# Redesigning a minibinder against a biotin carboxyl carrier protein

The target is the biotin carboxyl carrier protein of acetyl-CoA carboxylase, from the PVC group.

Target sequence: MKIDDISKIVNMMSEHGLTEFELEEDGRKISMKRGGGEVVHIQQVPMQPVAPAQQAAMPVLQEVAPAEQVKDTNIVEIKAPFVGTFYRAASPDSEPYVAKGQEVGPESVLCILEAMKVMNEIQAEMRGVIEDILVDNASPVQFVQVLFKIRKI

Starting binder sequence: GRRRLRMRFEDPRRFEEKGERFIQAALRVTLRDLDSGREREASYVLLVEVDRDGRILDWGLFGPMRPDRDLVRAVLNIEIMQSYVRRVAARQ

A model of the two together, with the target as the first chain:
Amino acid sequence: MKIDDISKIVNMMSEHGLTEFELEEDGRKISMKRGGGEVVHIQQVPMQPVAPAQQAAMPVLQEVAPAEQVKDTNIVEIKAPFVGTFYRAASPDSEPYVAKGQEVGPESVLCILEAMKVMNEIQAEMRGVIEDILVDNASPVQFVQVLFKIRKI
Amino acid sequence: GRRRLRMRFEDPRRFEEKGERFIQAALRVTLRDLDSGREREASYVLLVEVDRDGRILDWGLFGPMRPDRDLVRAVLNIEIMQSYVRRVAARQ
């Protein structure tokens, strides 16, 4: 382990209030402890520049009338963020989180994806109506497999 | 405050999707307050995209906000990840 690596770890520990850090891998353990002195490092965490706040009271948009029939451009696909097992409910005896035709908001939980005993709630992150649910309960899913289709509203 | 962070990688698996290489693993985390002795645990899914040589191209961490997901992400941003990924890529 090089001195530069040690300094980076010590800075991380100081920044986040850690006194001890342990990493375990393949039965090996790496430990670091801060003793005695703390490097006083006053860092302003620069906020990423944000666009100026815009005052959008009421948007008024002109409708586009295409010459040909365009199908379902308002459908958003919700895809698996990792490989795992898809569950529609918190437990076998619970009601499913959502059903086809149900309106959802950004914080609505759609399902659980489980991998390696890690349960993750998948949220809609948008407003819309569930158009389709493409995976059966307790079924394996692959990375980027489509789980839901949601119609924007 | 005086806190200890313990991290453990488990159950790595490799796969490919559309010619891109990935490693998915569990990350078990324990955060202990050394003054009170209070201990909190969390588990995460770690997904890492690698190139042909095992260098990290991108990564994502999925799991609970508590006890401190931002801390776990900060720790993973240091070179600790590269060493782990190389061992997984070389597994035979």

None of these binders has been made or assayed; the structures and the binding effects alike are computed.

## Pro64 to Met

Problem: The starting design is the first parent sequence. Its Pro64 lies in a loop just after binder strand 5 and has no steady contact with the target. What happens when a long, flexible, nonpolar side chain takes its place?

Solution: The variant is predicted to bind more tightly, so Met64 is carried forward in a new parent sequence. Met64 now rests against target Met119 and Glu121, and the pose shifts. A likely reason is that the longer nonpolar side chain adds contact, notably with Met119, where proline offered none.

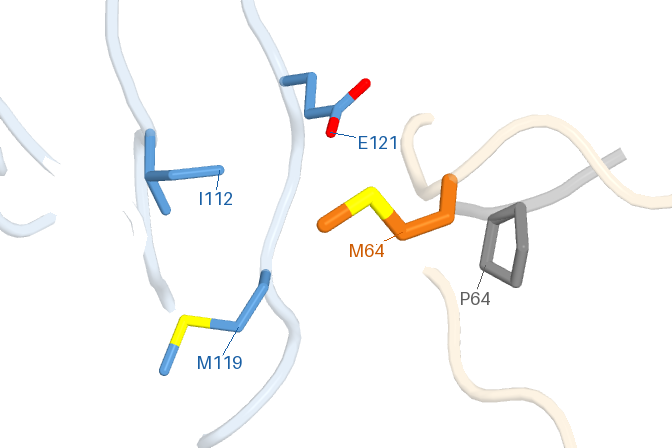
Binder Pro64 to Met in close-up, with the old side chain gray, the new one orange, and target residues Ile112, Met119 and Glu121 blue. Dashes in these pictures mark polar contacts in a single prediction; the description keeps to bonds found in a majority of the models.

## Glu79 to Leu

Problem: Binder Glu79 sits in a loop after helix 1, close to target Asp5, which carries the same negative charge. Does swapping it for uncharged, greasy leucine help?

Solution: Computed binding goes down, and the parent sequence keeps Glu79. Leu79 lies against Asp5, and the pose shifts: binder Leu71 gains target Met12, while Arg3 loses Leu18 and Phe9 loses Glu25. The swap removes a like-charge clash, but it probably sets a nonpolar side chain beside a charged one, which is a poor match.

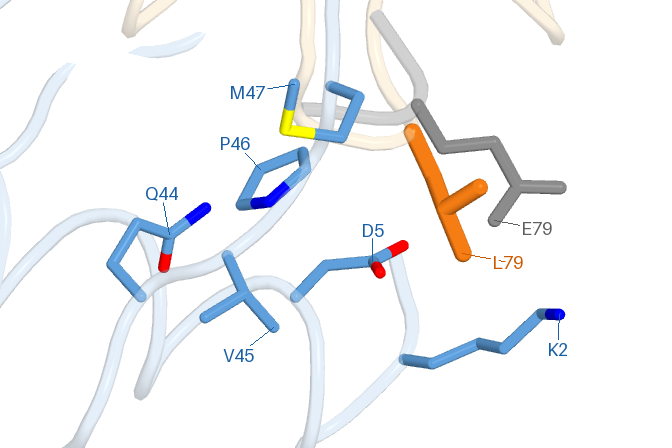
Binder Glu79 to Leu in close-up, with target residues Lys2, Asp5, Gln44, Val45, Pro46 and Met47.

## Val75 to Lys

Problem: Val75, on binder helix 1, packs against target Met12 and Phe21, a nonpolar pairing. Can a charged lysine stand there instead?

Solution: Binding is predicted to stay about the same, so the parent sequence is unchanged. Lys75 leaves Met12 and Phe21 and lies against His16, while binder Leu71 loses His16. In the shifted pose, Phe9 pairs backbone to backbone with Asp26, Pro12 also reaches Asp26, and Glu79 meets Lys8. These gains may offset the lost nonpolar packing.

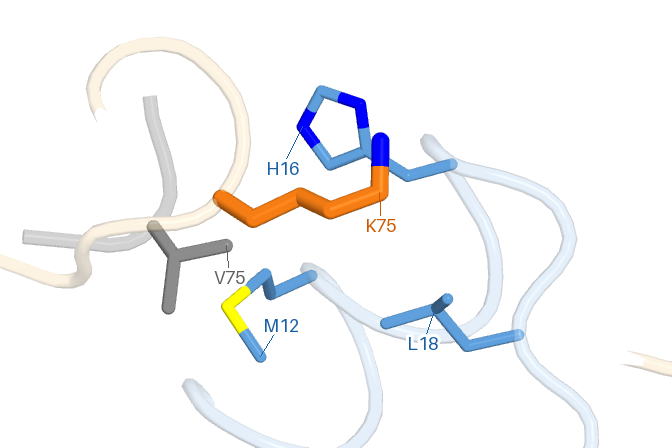
Binder Val75 to Lys in close-up, the old binder laid onto the new pose, with target residues Met12, His16 and Leu18.

## Asn77 to Met

Problem: Asn77, also on helix 1, has no steady contact with the target. Does a larger nonpolar side chain find one?

Solution: It does not, and computed binding holds level; Asn77 stays in the parent sequence. Met77 touches nothing steadily either. The pose shifts and binder Arg6 gains a salt bridge with target Glu24, without a visible benefit. The simplest reading is that this side chain lies too far from the target to matter much.

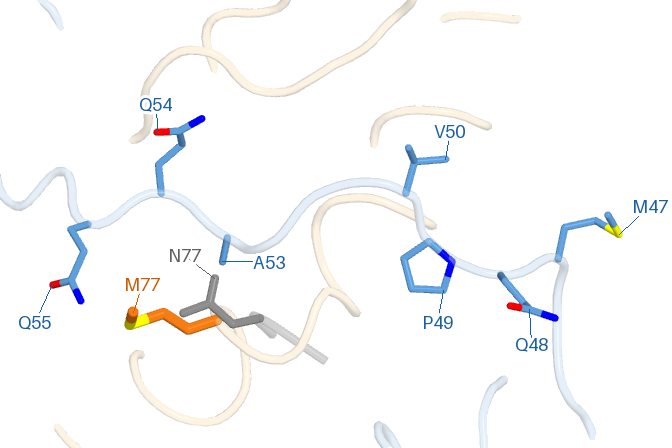
Binder Asn77 to Met in close-up, with target residues Met47, Gln48, Pro49, Val50, Ala53, Gln54 and Gln55.

## Leu5 to Val

Problem: Leu5, on binder strand 1, packs on target Leu18 and Phe21 while its backbone pairs with Glu20 and Glu22. What does trimming it to valine do?

Solution: The effect is predicted to be neutral, and the parent sequence retains Leu5. Val5 keeps every one of those contacts, which fits the result: both side chains are nonpolar, and the backbone pairing survives. Elsewhere, Arg8 gains a salt bridge with target Glu24, while Phe9 loses Glu25 and Arg87 loses its packing on Arg28.

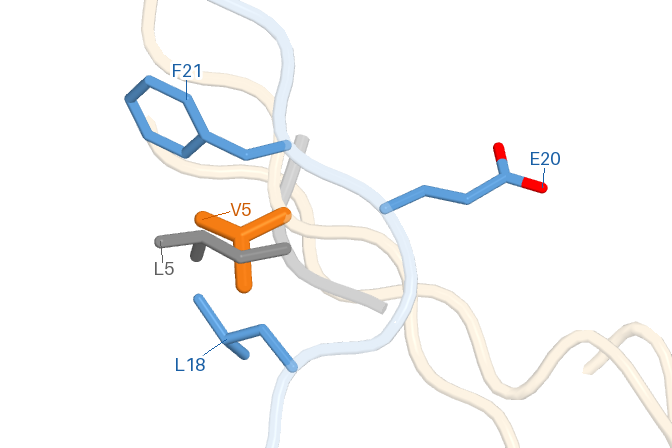
Binder Leu5 to Val in close-up, with target residues Leu18, Glu20 and Phe21.

## Arg87 to His

Problem: Arg87, on binder helix 2, forms a salt bridge with target Glu25 but also lies against Arg28, another positive charge. Is histidine a better compromise?

Solution: By prediction it is neither better nor worse, and Arg87 remains in the parent sequence. His87 gives up the salt bridge but hydrogen-bonds to Arg28 and still packs on it; nearby, binder Val88 picks up Glu25. Losing an attraction and easing a repulsion may roughly cancel.

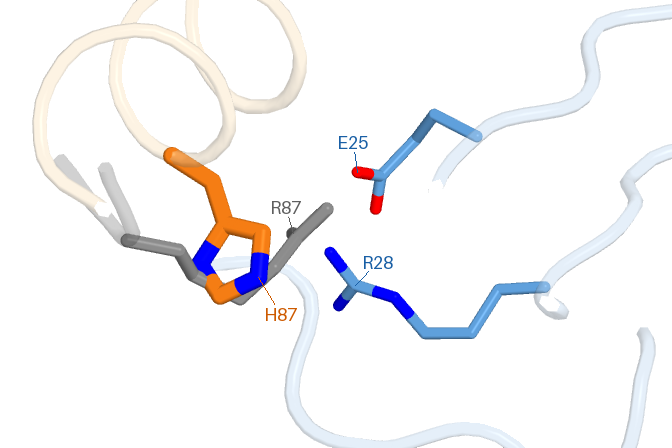
Binder Arg87 to His in close-up, the old binder laid onto the new pose, with target residues Glu25 and Arg28.

## Leu47 to Ile

Problem: Leu47, on binder strand 4, packs against the target's Phe143. Does isoleucine, equally greasy but branched differently, serve as well?

Solution: This variant is predicted to bind more weakly, so Leu47 stays. Ile47 touches both Phe82 and Phe143, so the contacts do not explain the drop. Phe9 loses Glu25 and Arg87 loses Arg28, but the same losses accompany the neutral Leu5 to Val swap. The change in side-chain shape may matter, though that is only a guess.

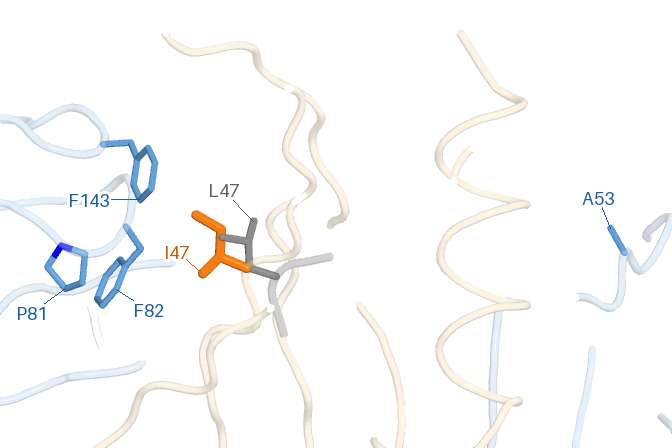
Binder Leu47 to Ile in close-up, with target residues Ala53, Pro81, Phe82 and Phe143.

## Asp58 to Tyr

Problem: Asp58, on binder strand 5, makes no steady contact with the target. Can a large aromatic ring reach across?

Solution: Tyr58 still makes no steady contact, and computed binding does not change appreciably. The parent sequence keeps Asp58. The pose shifts and binder Arg3 loses its packing on target Leu18, apparently at little cost. Size alone does not seem to create an interaction here.

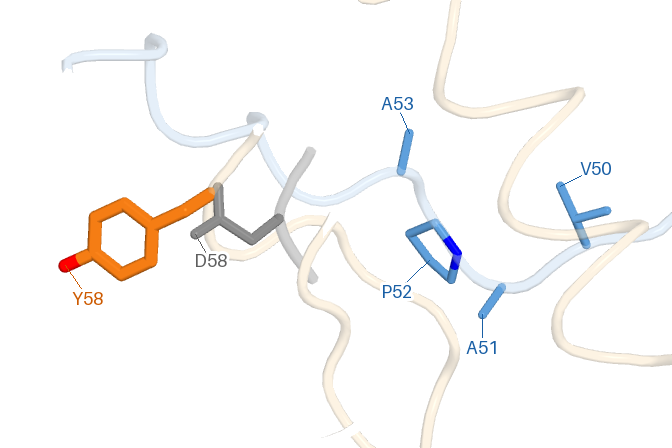
Binder Asp58 to Tyr in close-up, with target residues Val50, Ala51, Pro52 and Ala53.

## Phe15 to Ala

Problem: Phe15, on binder strand 2, packs its ring against target Val83 and Phe143. How much depends on that ring?

Solution: Computed binding goes down when it is removed, and Phe15 is retained. Ala15 only grazes Val83 and no longer reaches Phe143; binder Phe9 also loses Glu25 as the pose shifts. The likely cause is the loss of a large nonpolar surface, which alanine is too small to replace.

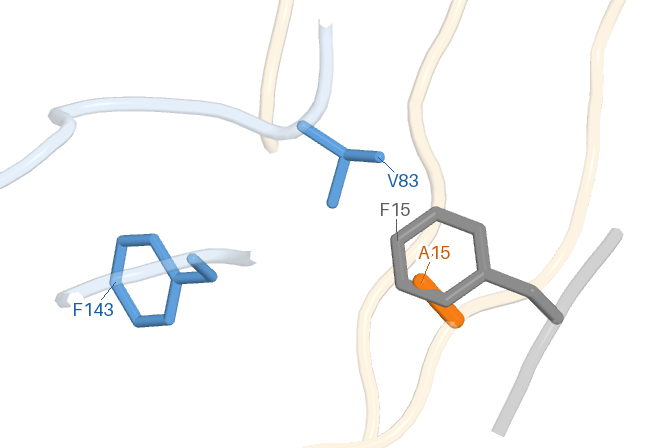
Binder Phe15 to Ala in close-up, with target residues Val83 and Phe143.

## Glu79 to Gln

Problem: Glu79 returns for a second test, still near the like-charged target Asp5. What if the charge goes but the side chain stays polar and similar in size?

Solution: Binding is predicted to be about equal to the parent sequence, which therefore keeps Glu79. Gln79 makes only slight contact with Asp5. Removing the negative charge brings no clear gain by itself, so the repulsion was perhaps mild. Unlike leucine, glutamine remains polar beside Asp5, which may be why it is tolerated.

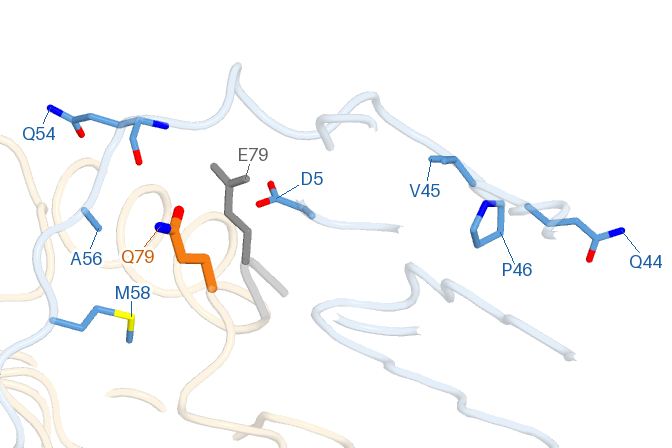
Binder Glu79 to Gln in close-up, with target residues Asp5, Gln44, Val45, Pro46, Gln54, Ala56 and Met58.

## Gln24 to Trp with Asn77 to Glu

Problem: Gln24, on binder strand 3, packs on target Val83 and its side chain hydrogen-bonds to that residue's backbone. Asn77, on helix 1, touches nothing steadily. What do a bulky tryptophan at 24 and a glutamate at 77 do together?

Solution: The pair is predicted to bind more weakly, and neither swap is kept. Trp24 covers more of the target, meeting Phe82, Val83, Ala115 and Met116, but the hydrogen bond is gone. Glu77 still has no steady contact. Binder Asp11 loses Met116, while Met65 gains Gln123. The lost hydrogen bond may outweigh the added surface, though the two swaps are not separated.

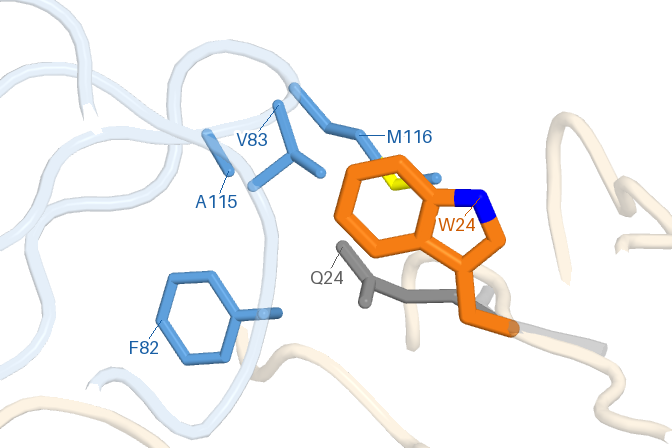
Binder Gln24 to Trp in close-up, with target residues Phe82, Val83, Ala115 and Met116.

## Arg13 to Met

Problem: Arg13, on binder strand 2, merely grazes target Val83. Would an uncharged, nonpolar side chain suit this spot better?

Solution: The answer is predicted to be yes: computed binding goes up, and Met13 joins Met64 in the new parent sequence. Its contacts are still light, spread over Gln54, Ala56 and Val83, and binder Phe9 loses Glu25. Methionine probably suits Ala56 and Val83 better than a charged arginine does.

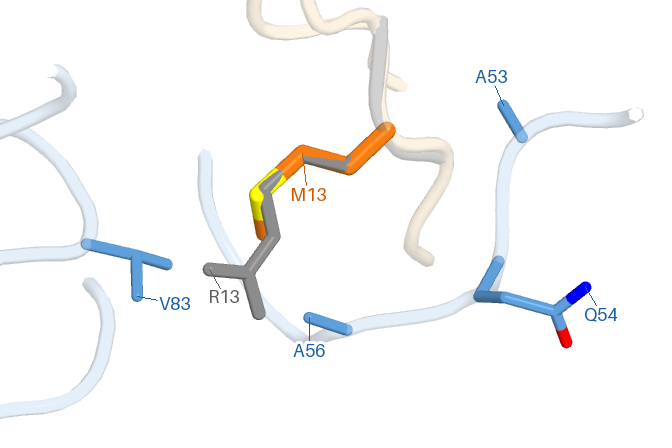
Binder Arg13 to Met in close-up, the old binder laid onto the new pose, with target residues Ala53, Gln54, Ala56 and Val83.

## Glu79 to Asp with Ser83 to Asp

Problem: In the current parent sequence, Glu79 packs on target Asp5 and Lys8 and forms a salt bridge with Lys8. Ser83, on binder helix 2, just brushes Glu25. What follows if both become aspartate?

Solution: The double variant is predicted to bind more tightly, and both swaps are carried forward with Met13 and Met64. The contacts do not explain it: neither Asp79 nor Asp83 touches the target steadily, and the Lys8 salt bridge disappears. Binder Phe62 gains Gln62 as the pose shifts, while Ala74 loses His16. Which swap helps, or whether both do, remains open.

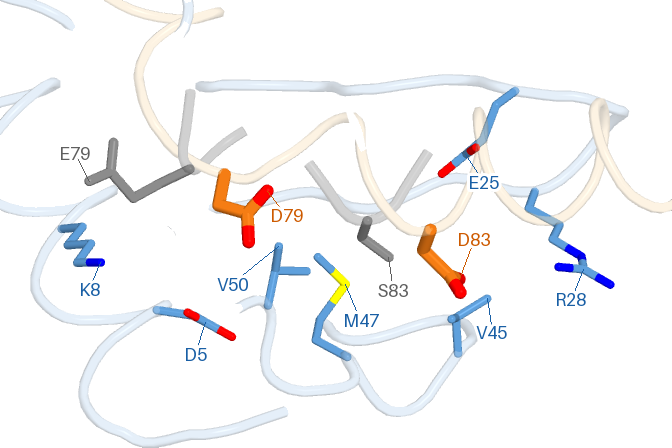
Binder Glu79 to Asp and Ser83 to Asp in close-up, with target residues Asp5, Lys8, Glu25, Arg28, Val45, Met47 and Val50.

## Phe62 to Leu with Ile78 to Leu

Problem: Phe62, on binder strand 5, packs on target Val60, Gln62, Pro81 and Phe82. Ile78, in the loop after helix 1, packs on Ile9. Can leucine replace both?

Solution: Computed binding goes down sharply, and the parent sequence keeps Phe62 and Ile78. Leu62 holds on to Pro81 and Phe82 but loses Val60 and Gln62; Leu78 keeps Ile9 and adds Lys8. Binder Met7 also loses Phe21. The smaller, non-aromatic side chain at 62 is a plausible cause, but the pair does not isolate it.

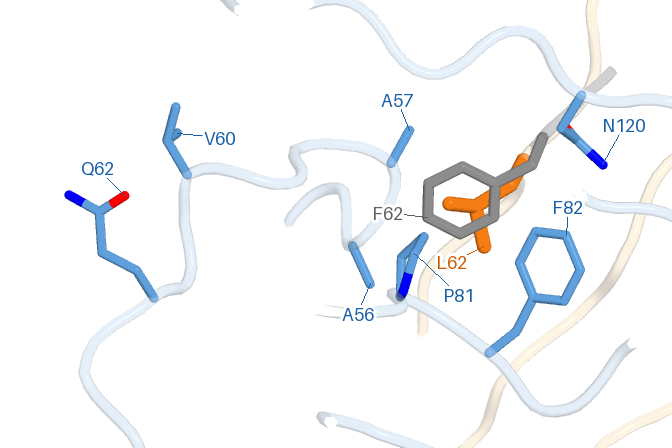
Binder Phe62 to Leu in close-up, with target residues Ala56, Ala57, Val60, Gln62, Pro81, Phe82 and Asn120.

## Gly63 to His

Problem: Gly63, next along strand 5, hydrogen-bonds through its backbone to target Asn120. Is there room for a side chain?

Solution: The variant is predicted to bind far more weakly, so Gly63 stays. The backbone hydrogen bond to Asn120 persists, yet Phe62 loses Gln62 and Tyr84 loses Asp26 as the pose shifts. The added bulk of histidine probably disturbs the fit around it.

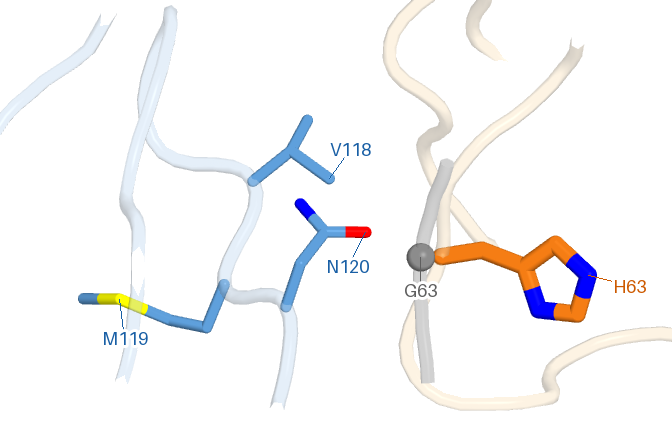
Binder Gly63 to His in close-up, with target residues Val118, Met119 and Asn120.

## The final binder and what this target wants

The overall best is the parent sequence carrying Met13, Met64, Asp79 and Asp83. It is predicted to bind far more tightly than the starting design.

Final binder sequence: GRRRLRMRFEDPMRFEEKGERFIQAALRVTLRDLDSGREREASYVLLVEVDRDGRILDWGLFGMMRPDRDLVRAVLNIDIMQDYVRRVAARQ

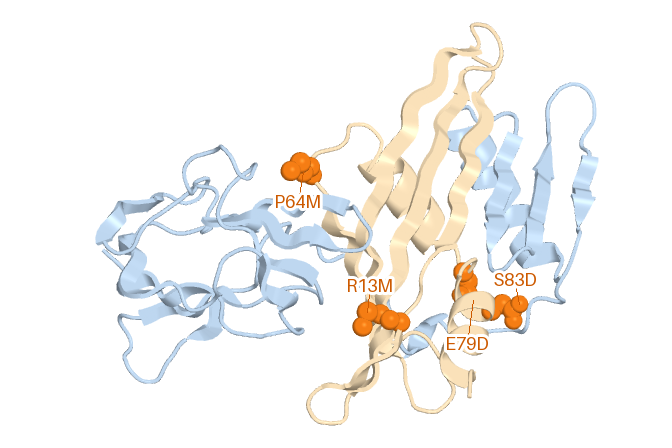
The whole final complex, target pale blue and binder pale orange, with side chains that differ from the start as orange spheres.

The predictions favor a binder that lays strand 1 along target residues 19 to 24. Arg4 and Arg6 there meet the acidic Glu20 and Glu22, while Leu5 and Met7 face nonpolar Phe21. Position 5 accepts leucine or valine; the others named here are untested.

The second anchor is the nonpolar patch around Val83, Phe82 and Phe143. It favors a large aromatic at 15 and leucine rather than isoleucine at 47. Phenylalanine at 62 also looks valuable, though its only test was paired with a change at 78. Methionine suits 13 and 64, at the edges of the contact area.

Keep Gly63 free of a bulky side chain such as histidine. Gln24, with its hydrogen bond to the backbone of Val83, looks better than tryptophan, with the doubt that a paired swap leaves. At 79, avoid leucine; glutamate and glutamine score alike in prediction, and aspartate is favored only together with Asp83. Positions 75 and 87 tolerate the single swaps tried, while 58 and 77 reach no target residue steadily and offer little to gain.